# Fitting a minibinder to a Mangrovibacter secretion protein

The site on this secretion protein from Mangrovibacter posed a problem of mixed chemistry. Its mostly helical surface placed leucines, valine and tryptophan, which favor burial, beside charged side chains that need water or an opposite charge. A 63-residue minibinder had to accommodate both.

Target sequence: MRFSHLSSAIVMACGLALTGCQTSTQAMPEQAANPQVMEQVSQLASLVAGAQYLRTHCGQTAVPDNNTLYSRATSLARQRNWNTHAAEFRQLPTLTTLRYHQLVEDTEPDASKCTRLSGVLSRFVSP

Starting binder: QRQQRVRRLLRRLQRRGRRSPFMRILIAIIRLALGIADEDDDDEEAEEIEEELIALAQDIFAN

The predicted pose of the binder on its target:
Amino acid sequence: MRFSHLSSAIVMACGLALTGCQTSTQAMPEQAANPQVMEQVSQLASLVAGAQYLRTHCGQTAVPDNNTLYSRATSLARQRNWNTHAAEFRQLPTLTTLRYHQLVEDTEPDASKCTRLSGVLSRFVSP
Amino acid sequence: QRQQRVRRLLRRLQRRGRRSPFMRILIAIIRLALGIADEDDDDEEAEEIEEELIALAQDIFAN
């Protein structure tokens, strides 16, 4: 005996449930910025902007251009085991530009800005 | 204790930094520089950074 007989069963037409031709809802939620990584990037942006200010407003023409300064800042971050591949690090040039303009527009006297930034940046801007 | 003194000085500068963009930028650089001094520095380098912090604080308070 292969298959058992089915007695008279009521065959109901199976209603197909067309659940929704809804489009796949793979919304990619925008990832929130990591506050710790953003602080790291903000500190590096301040570092580079300060160095840029020394070169452009303080007569320190030996200070390297911004591309060199970004490389030094990124090397410093790597030495500290910071994740420089994090997406926030792509904002470093934009934040640097913002910080640089804030330095230029600040009402602190230029001589004071130059003296105080030179004091803290001397190691970073050295050849 | 040197680190406690530095931490207190940084807190004073941070309160001042809330007033101007220049001070916020300066404090951020100082905080970053202190991290450099902690890993592989001799005492002379650490004292130089601390001296600069103190001088900056004295400048701020003199006005």

All structures and binding outcomes here were predicted by a model, and none was measured. Each variant was made from, and compared with, the parent sequence, meaning the best design up to that point.

## 1. Ala55Gln

Ala55, in the binder's third helix, had no lasting contact with the target. For the Ala55Gln variant, predicted binding persisted essentially unchanged. Glutamine found no partner either, probably leaving its amide in water, and the swap was not kept.

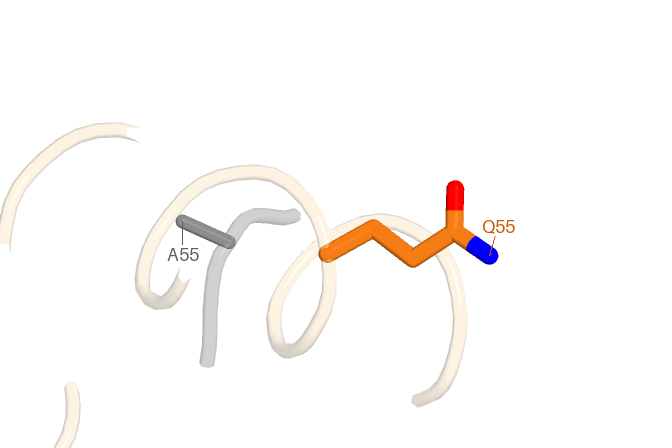
Ala55Gln, with the old side chain gray and the new one orange; target residues, blue in other close-ups, are too distant to appear. In every panel, a dashed line is a polar contact in that particular model; the discussion ignores those that don't recur across predictions.

## 2. Ile25Gln

Ile25, in the binder's second helix, rested against target Ser46, Arg99 and Leu103. The model suggested that Ile25Gln hindered recognition of the target. The variant could not be placed reliably, so its contacts were unknown. Burying an amide without hydrogen-bond partners is costly, which may explain the preference for isoleucine. The parent sequence stood.

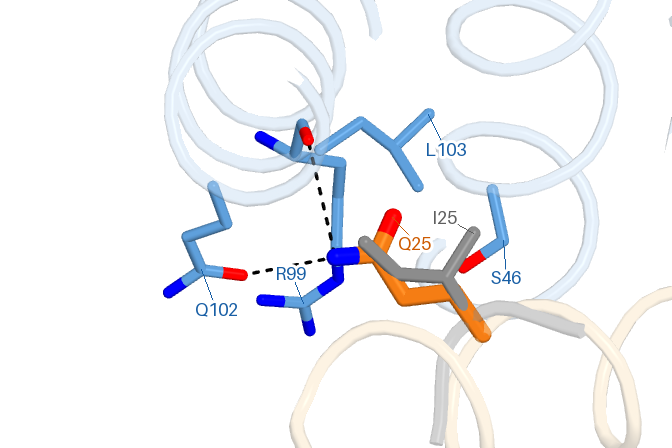
Ile25Gln with target Ser46, Arg99, Gln102 and Leu103.

## 3. Ile60Trp

Near the end of the binder's third helix, Ile60 only grazed target Arg116. Following Ile60Trp, the binder was predicted to bind about as strongly as before. Tryptophan made no stable contact, so its large ring apparently went unused, although binder Ser20 gained a hydrogen bond to target Asp106. Isoleucine stayed.

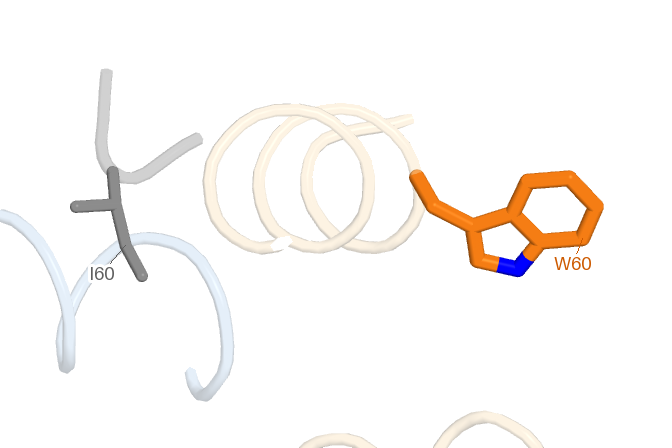
Ile60Trp, with the old binder overlaid on the new pose and no target residue in range.

## 4. Leu56Glu/Ile60Glu

On the binder's third helix, Leu56 lay against target Arg116, which Ile60 brushed. In the Leu56Glu/Ile60Glu variant, computed recognition was about equal to that of the parent sequence. Neither glutamate engaged the target steadily. Elsewhere, binder Ala33 and Gln58 formed hydrogen bonds to target Arg80 and Ser122, respectively, and binder Glu50 met Arg116, perhaps offsetting the lost packing. Neither swap was retained.

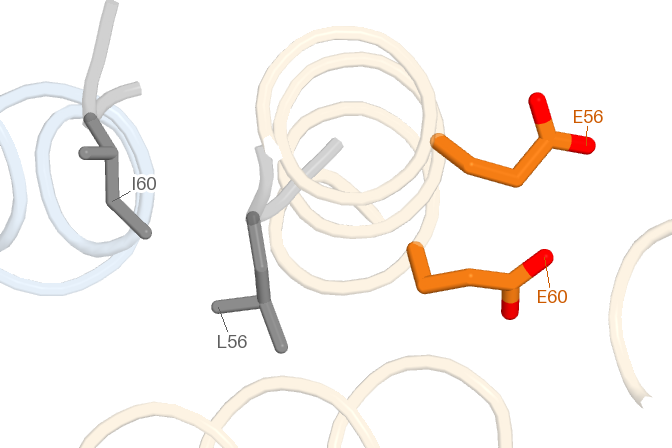
Leu56Glu/Ile60Glu in overlay, with no target residue near enough to draw.

## 5. Gly35Ala

Gly35, within the binder's second helix, made glancing contact with target Arg80. For the Gly35Ala variant, predicted binding improved greatly, and it became the parent sequence.

Alanine still only skimmed Arg80. Binder Asp59 gained a salt bridge to target Arg116, while binder Leu32 lost its packing with target Leu44 and Leu76 and its backbone hydrogen bond to Arg80. These contacts hardly explained so large a gain. Alanine favors a helix much more than flexible glycine does, so it may have steadied the main binding helix.

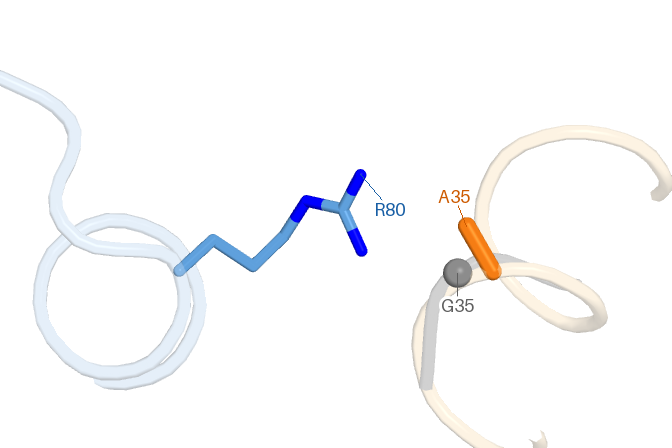
Gly35Ala beside target Arg80.

## 6. Asp59Glu

Asp59, on the binder's third helix, now formed a salt bridge with target Arg116. The model suggested that Asp59Glu hindered recognition. Glutamate kept only a faint contact with the arginine, and packing shifted away from target Arg80 toward Gly119, Val120 and Arg123. The charge was the same, so the extra methylene probably spoiled the geometry of the pair in this background. Aspartate remained.

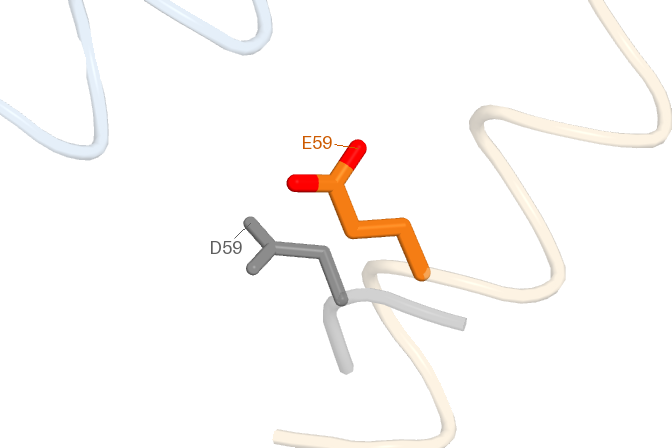
Asp59Glu in overlay, with no target residue close enough to show.

## 7. Leu56Gln

In this parent sequence, binder Leu56 lightly touched target Arg116. Following Leu56Gln, the binder was expected to bind more weakly. Glutamine settled against target Gly119 and Val120, binder Ile49 reached target Arg123, and binder Leu32 left target Arg80. The binder may have been seated less favorably despite its new contacts, and the swap was dropped.

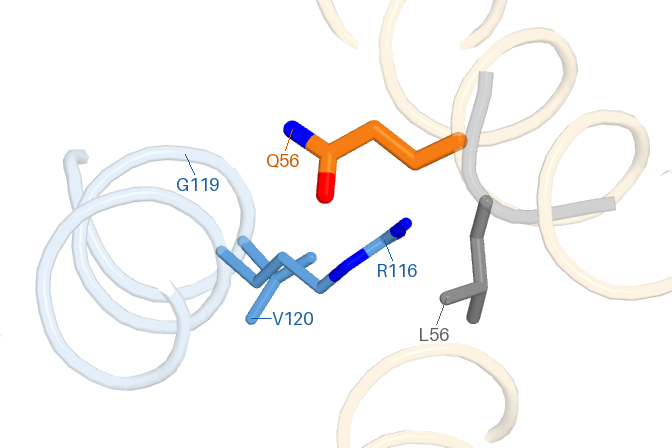
Leu56Gln with target Arg116, Gly119 and Val120.

## 8. Leu56Arg

The same binder leucine, at the fringe of target Arg116, next became arginine. In the Leu56Arg variant, modelled recognition was poorer than in the parent sequence. Arginine lay against target Gly119 and Val120 and hydrogen-bonded to the Gly119 backbone, but binder Leu32 and Glu45 lost their packing with target Arg80 and Arg123, respectively.

As with glutamine, altered seating was a plausible cause. Polarity alone seemed insufficient, since glutamate had been tolerated here in a double swap on the starting design. Leucine was kept.

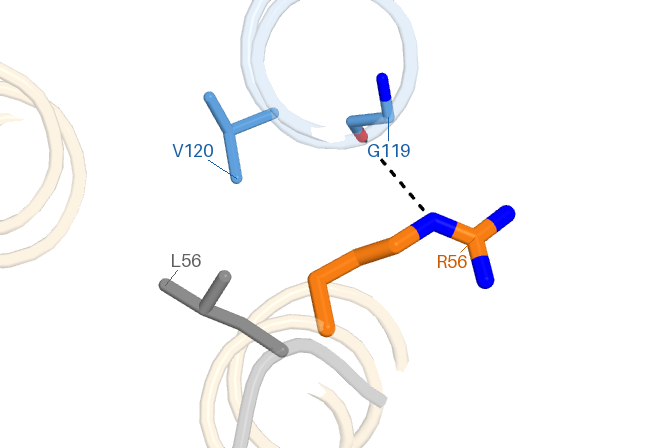
Leu56Arg in overlay, beside target Gly119 and Val120.

## 9. Arg31Gln/Leu32Tyr

In the binder's second helix, Arg31 formed a salt bridge with target Glu39, and Leu32 nestled among target Gln43, Leu47, Arg80 and Trp82. For the Arg31Gln/Leu32Tyr variant, predicted binding deteriorated. Gln31 lost the bridge and merely brushed Gln43, while Tyr32 kept leucine's neighbors and added target Leu44. Either the missing charge or the bulkier ring could have been responsible, and both swaps were discarded.

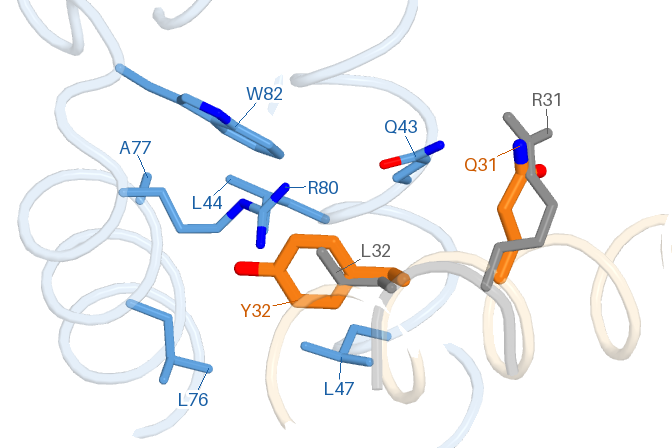
Arg31Gln/Leu32Tyr with target Gln43, Leu44, Leu47, Leu76, Ala77, Arg80 and Trp82.

## 10. Phe22Leu

Phe22, early in the binder's second helix, contacted target Asp106, Glu108, Lys113, Arg116 and Leu117. The model suggested that Phe22Leu hindered recognition. Leucine preserved a backbone hydrogen bond to Asp106 but no longer reached Arg116 or Leu117, and binder Asp59 lost its salt bridge. The broad aromatic ring probably filled a space that leucine could not, and phenylalanine stayed.

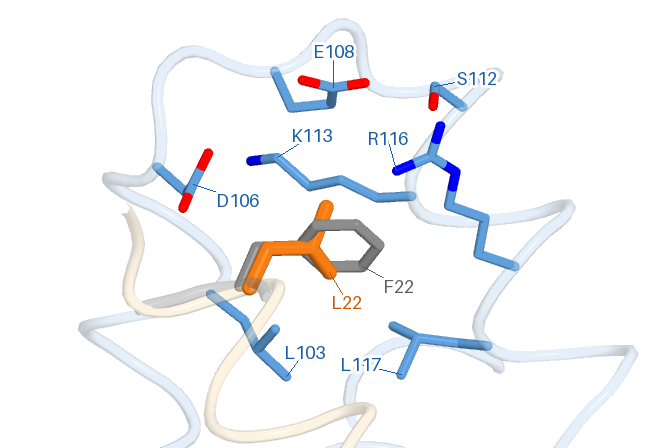
Phe22Leu among target residues including Asp106, Glu108, Lys113, Arg116 and Leu117.

## 11. Arg18Phe

Arg18 sat in a binder loop without a regular target partner. Following Arg18Phe, the binder was predicted to bind about as strongly as before. Phenylalanine also stayed clear of the target, presumably burying nothing at the interface. The parent sequence was unchanged.

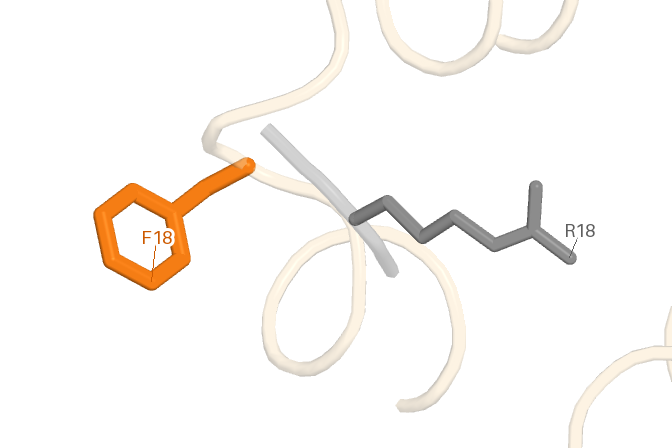
Arg18Phe in overlay, with no target residue within drawing distance.

## 12. Ile29Trp

Midway along the binder's second helix, Ile29 fitted against target Ser46, Leu47, Val120 and Leu121. In the Ile29Trp variant, computed recognition was far poorer than in the parent sequence. No dependable arrangement of the complex emerged. Tryptophan was probably too large for this central, mostly hydrophobic spot, and the swap was rejected.

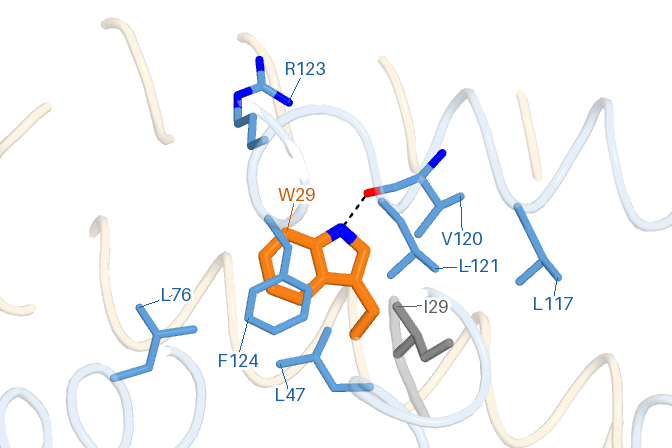
Ile29Trp with target residues including Leu47, Val120, Leu121 and Phe124.

## 13. Glu45Met

Glu45, early in the binder's third helix, leaned on target Arg123 without forming a salt bridge. For the Glu45Met variant, predicted binding improved, and the swap joined Gly35Ala in the parent sequence.

Methionine lay against the same arginine, while binder Arg31 lost its bridge to target Glu39 and binder Leu32 its packing with target Arg80. Arginine has a hydrocarbon stem beneath its charged tip, and a flexible nonpolar side chain may have suited that surface better.

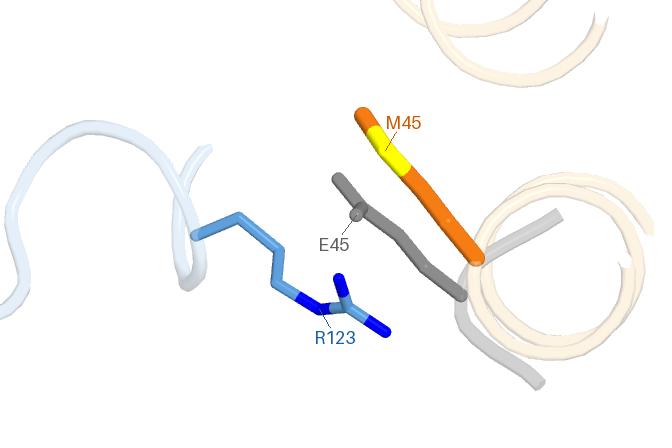
Glu45Met beside target Arg123.

## 14. Glu44Trp

The neighboring binder residue, Glu44, had only marginal contact with target Arg123. The model suggested that Glu44Trp had little effect on recognition. Tryptophan remained equally peripheral, probably too poorly placed to cover the arginine, and was not carried forward.

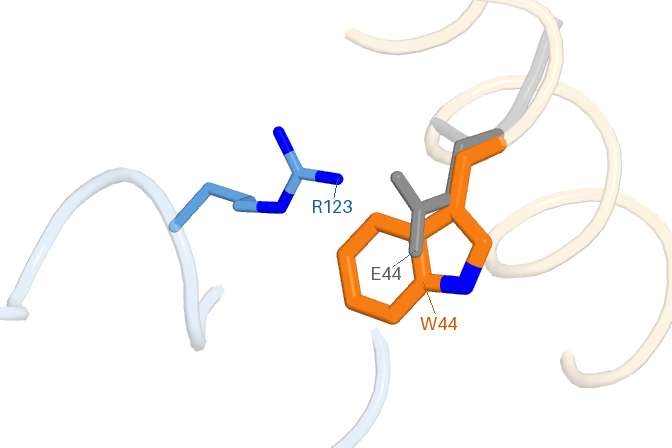
Glu44Trp near target Arg123.

## 15. Ala28Glu/Asp59Glu

Ala28, on the binder's second helix, skimmed target Gln43 and Ser46, while binder Asp59 paired with target Arg116. Following Ala28Glu/Asp59Glu, the binder was expected to bind about as strongly as before.

Glu28 hydrogen-bonded to target Ser42 and Ser46 and formed a salt bridge with target Arg99, and binder Arg31 regained its bridge. Glu59 held Arg116 this time, but approached the like charge of target Glu108. Since Asp59Glu alone had been unfavorable earlier, the swaps may have cancelled out, though Ala28Glu was never tested separately. Neither was kept.

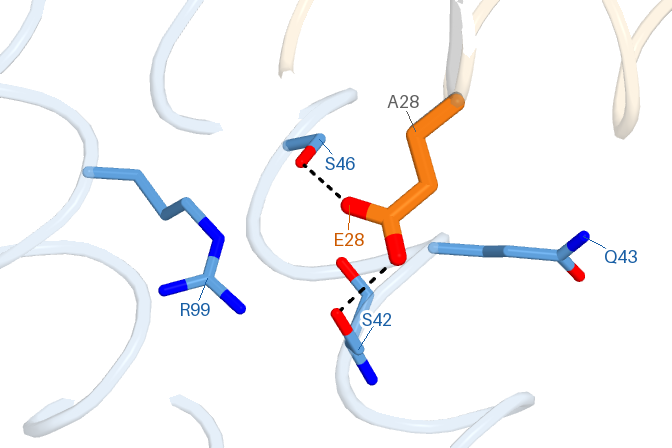
Ala28Glu with target Ser42, Gln43, Ser46 and Arg99.

## 16. Ala28Leu

Binder Ala28, still just within reach of target Gln43 and Ser46, was swapped for leucine. In the Ala28Leu variant, predicted recognition roughly equalled that of the parent sequence. Leucine rested on Gln43, and binder Arg31 again paired with target Glu39. This polar rim probably offered little reward for added hydrocarbon, and alanine remained.

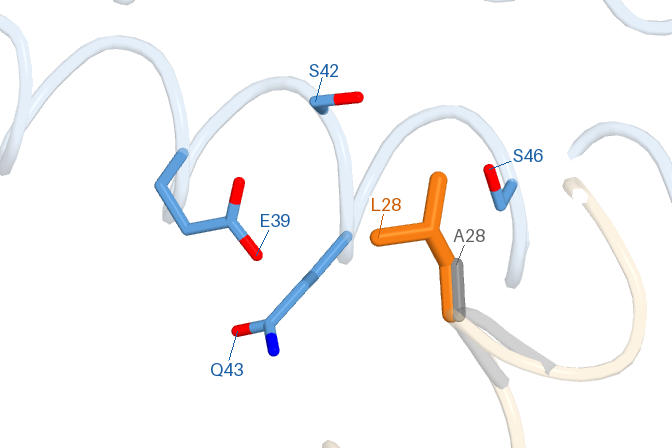
Ala28Leu with target Glu39, Ser42, Gln43 and Ser46.

## 17. Ser20Thr/Glu39Asp

Ser20, in a binder loop, hydrogen-bonded to target Asp106. The binder's own Glu39, in its second helix, lay along target Arg80 and formed a salt bridge with it. For the Ser20Thr/Glu39Asp variant, predicted binding improved, and both swaps were adopted.

Thr20 only grazed Asp106, Asp39 kept the bridge without the packing, and binder Arg18 gained a salt bridge to target Glu108. Threonine may have repositioned the loop, or the shorter acid may have paired more favorably; their contributions could not be separated.

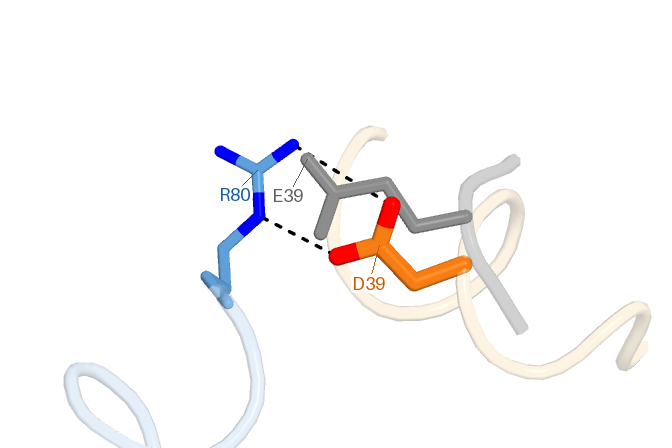
The binder's Glu39Asp swap beside target Arg80.

## The resulting design

The best design combined Ser20Thr/Gly35Ala/Glu39Asp/Glu45Met. It was predicted to bind far better than the starting binder, with a confidently modelled interface.

Final sequence: QRQQRVRRLLRRLQRRGRRTPFMRILIAIIRLALAIADDDDDDEMAEEIEEELIALAQDIFAN

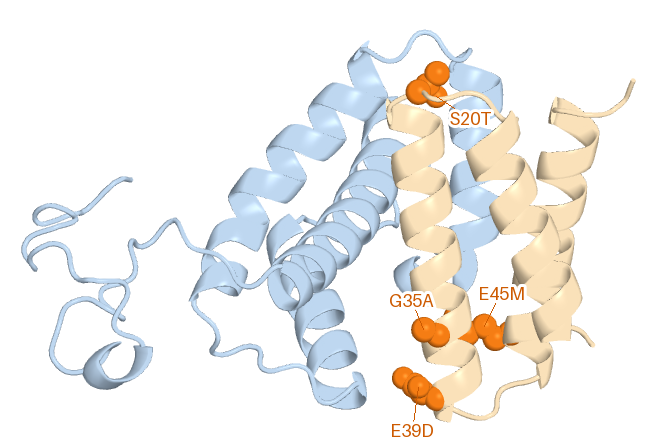
The final complex, with the target pale blue, the binder pale orange and side chains that differ from the start as orange spheres.

## What this target wants from a binder

The predictions favored a hydrophobic face on the binder's second helix, with an aromatic ring at 22 and compact aliphatic side chains at 25 and 29. Leu26, Ile30, Leu32 and Ile36 completed that face, though none was tested alone. Alanine at 35 gave the largest predicted gain, plausibly by supporting the helix.

Around this core, the favored design paired binder Asp39 with target Arg80, binder Asp42 and Glu48 with target Arg123, binder Asp59 with target Arg116, and binder Arg18 with target Glu108. At binder position 45, methionine was preferred to glutamate even beside an arginine.

The predictions argued against glutamine at binder position 25, leucine at 22, glutamine or arginine at 56, Asp59Glu alone, the Arg31Gln/Leu32Tyr pair and, above all, tryptophan at 29. Large aromatic rings at the peripheral positions 18, 44 and 60 brought no predicted benefit.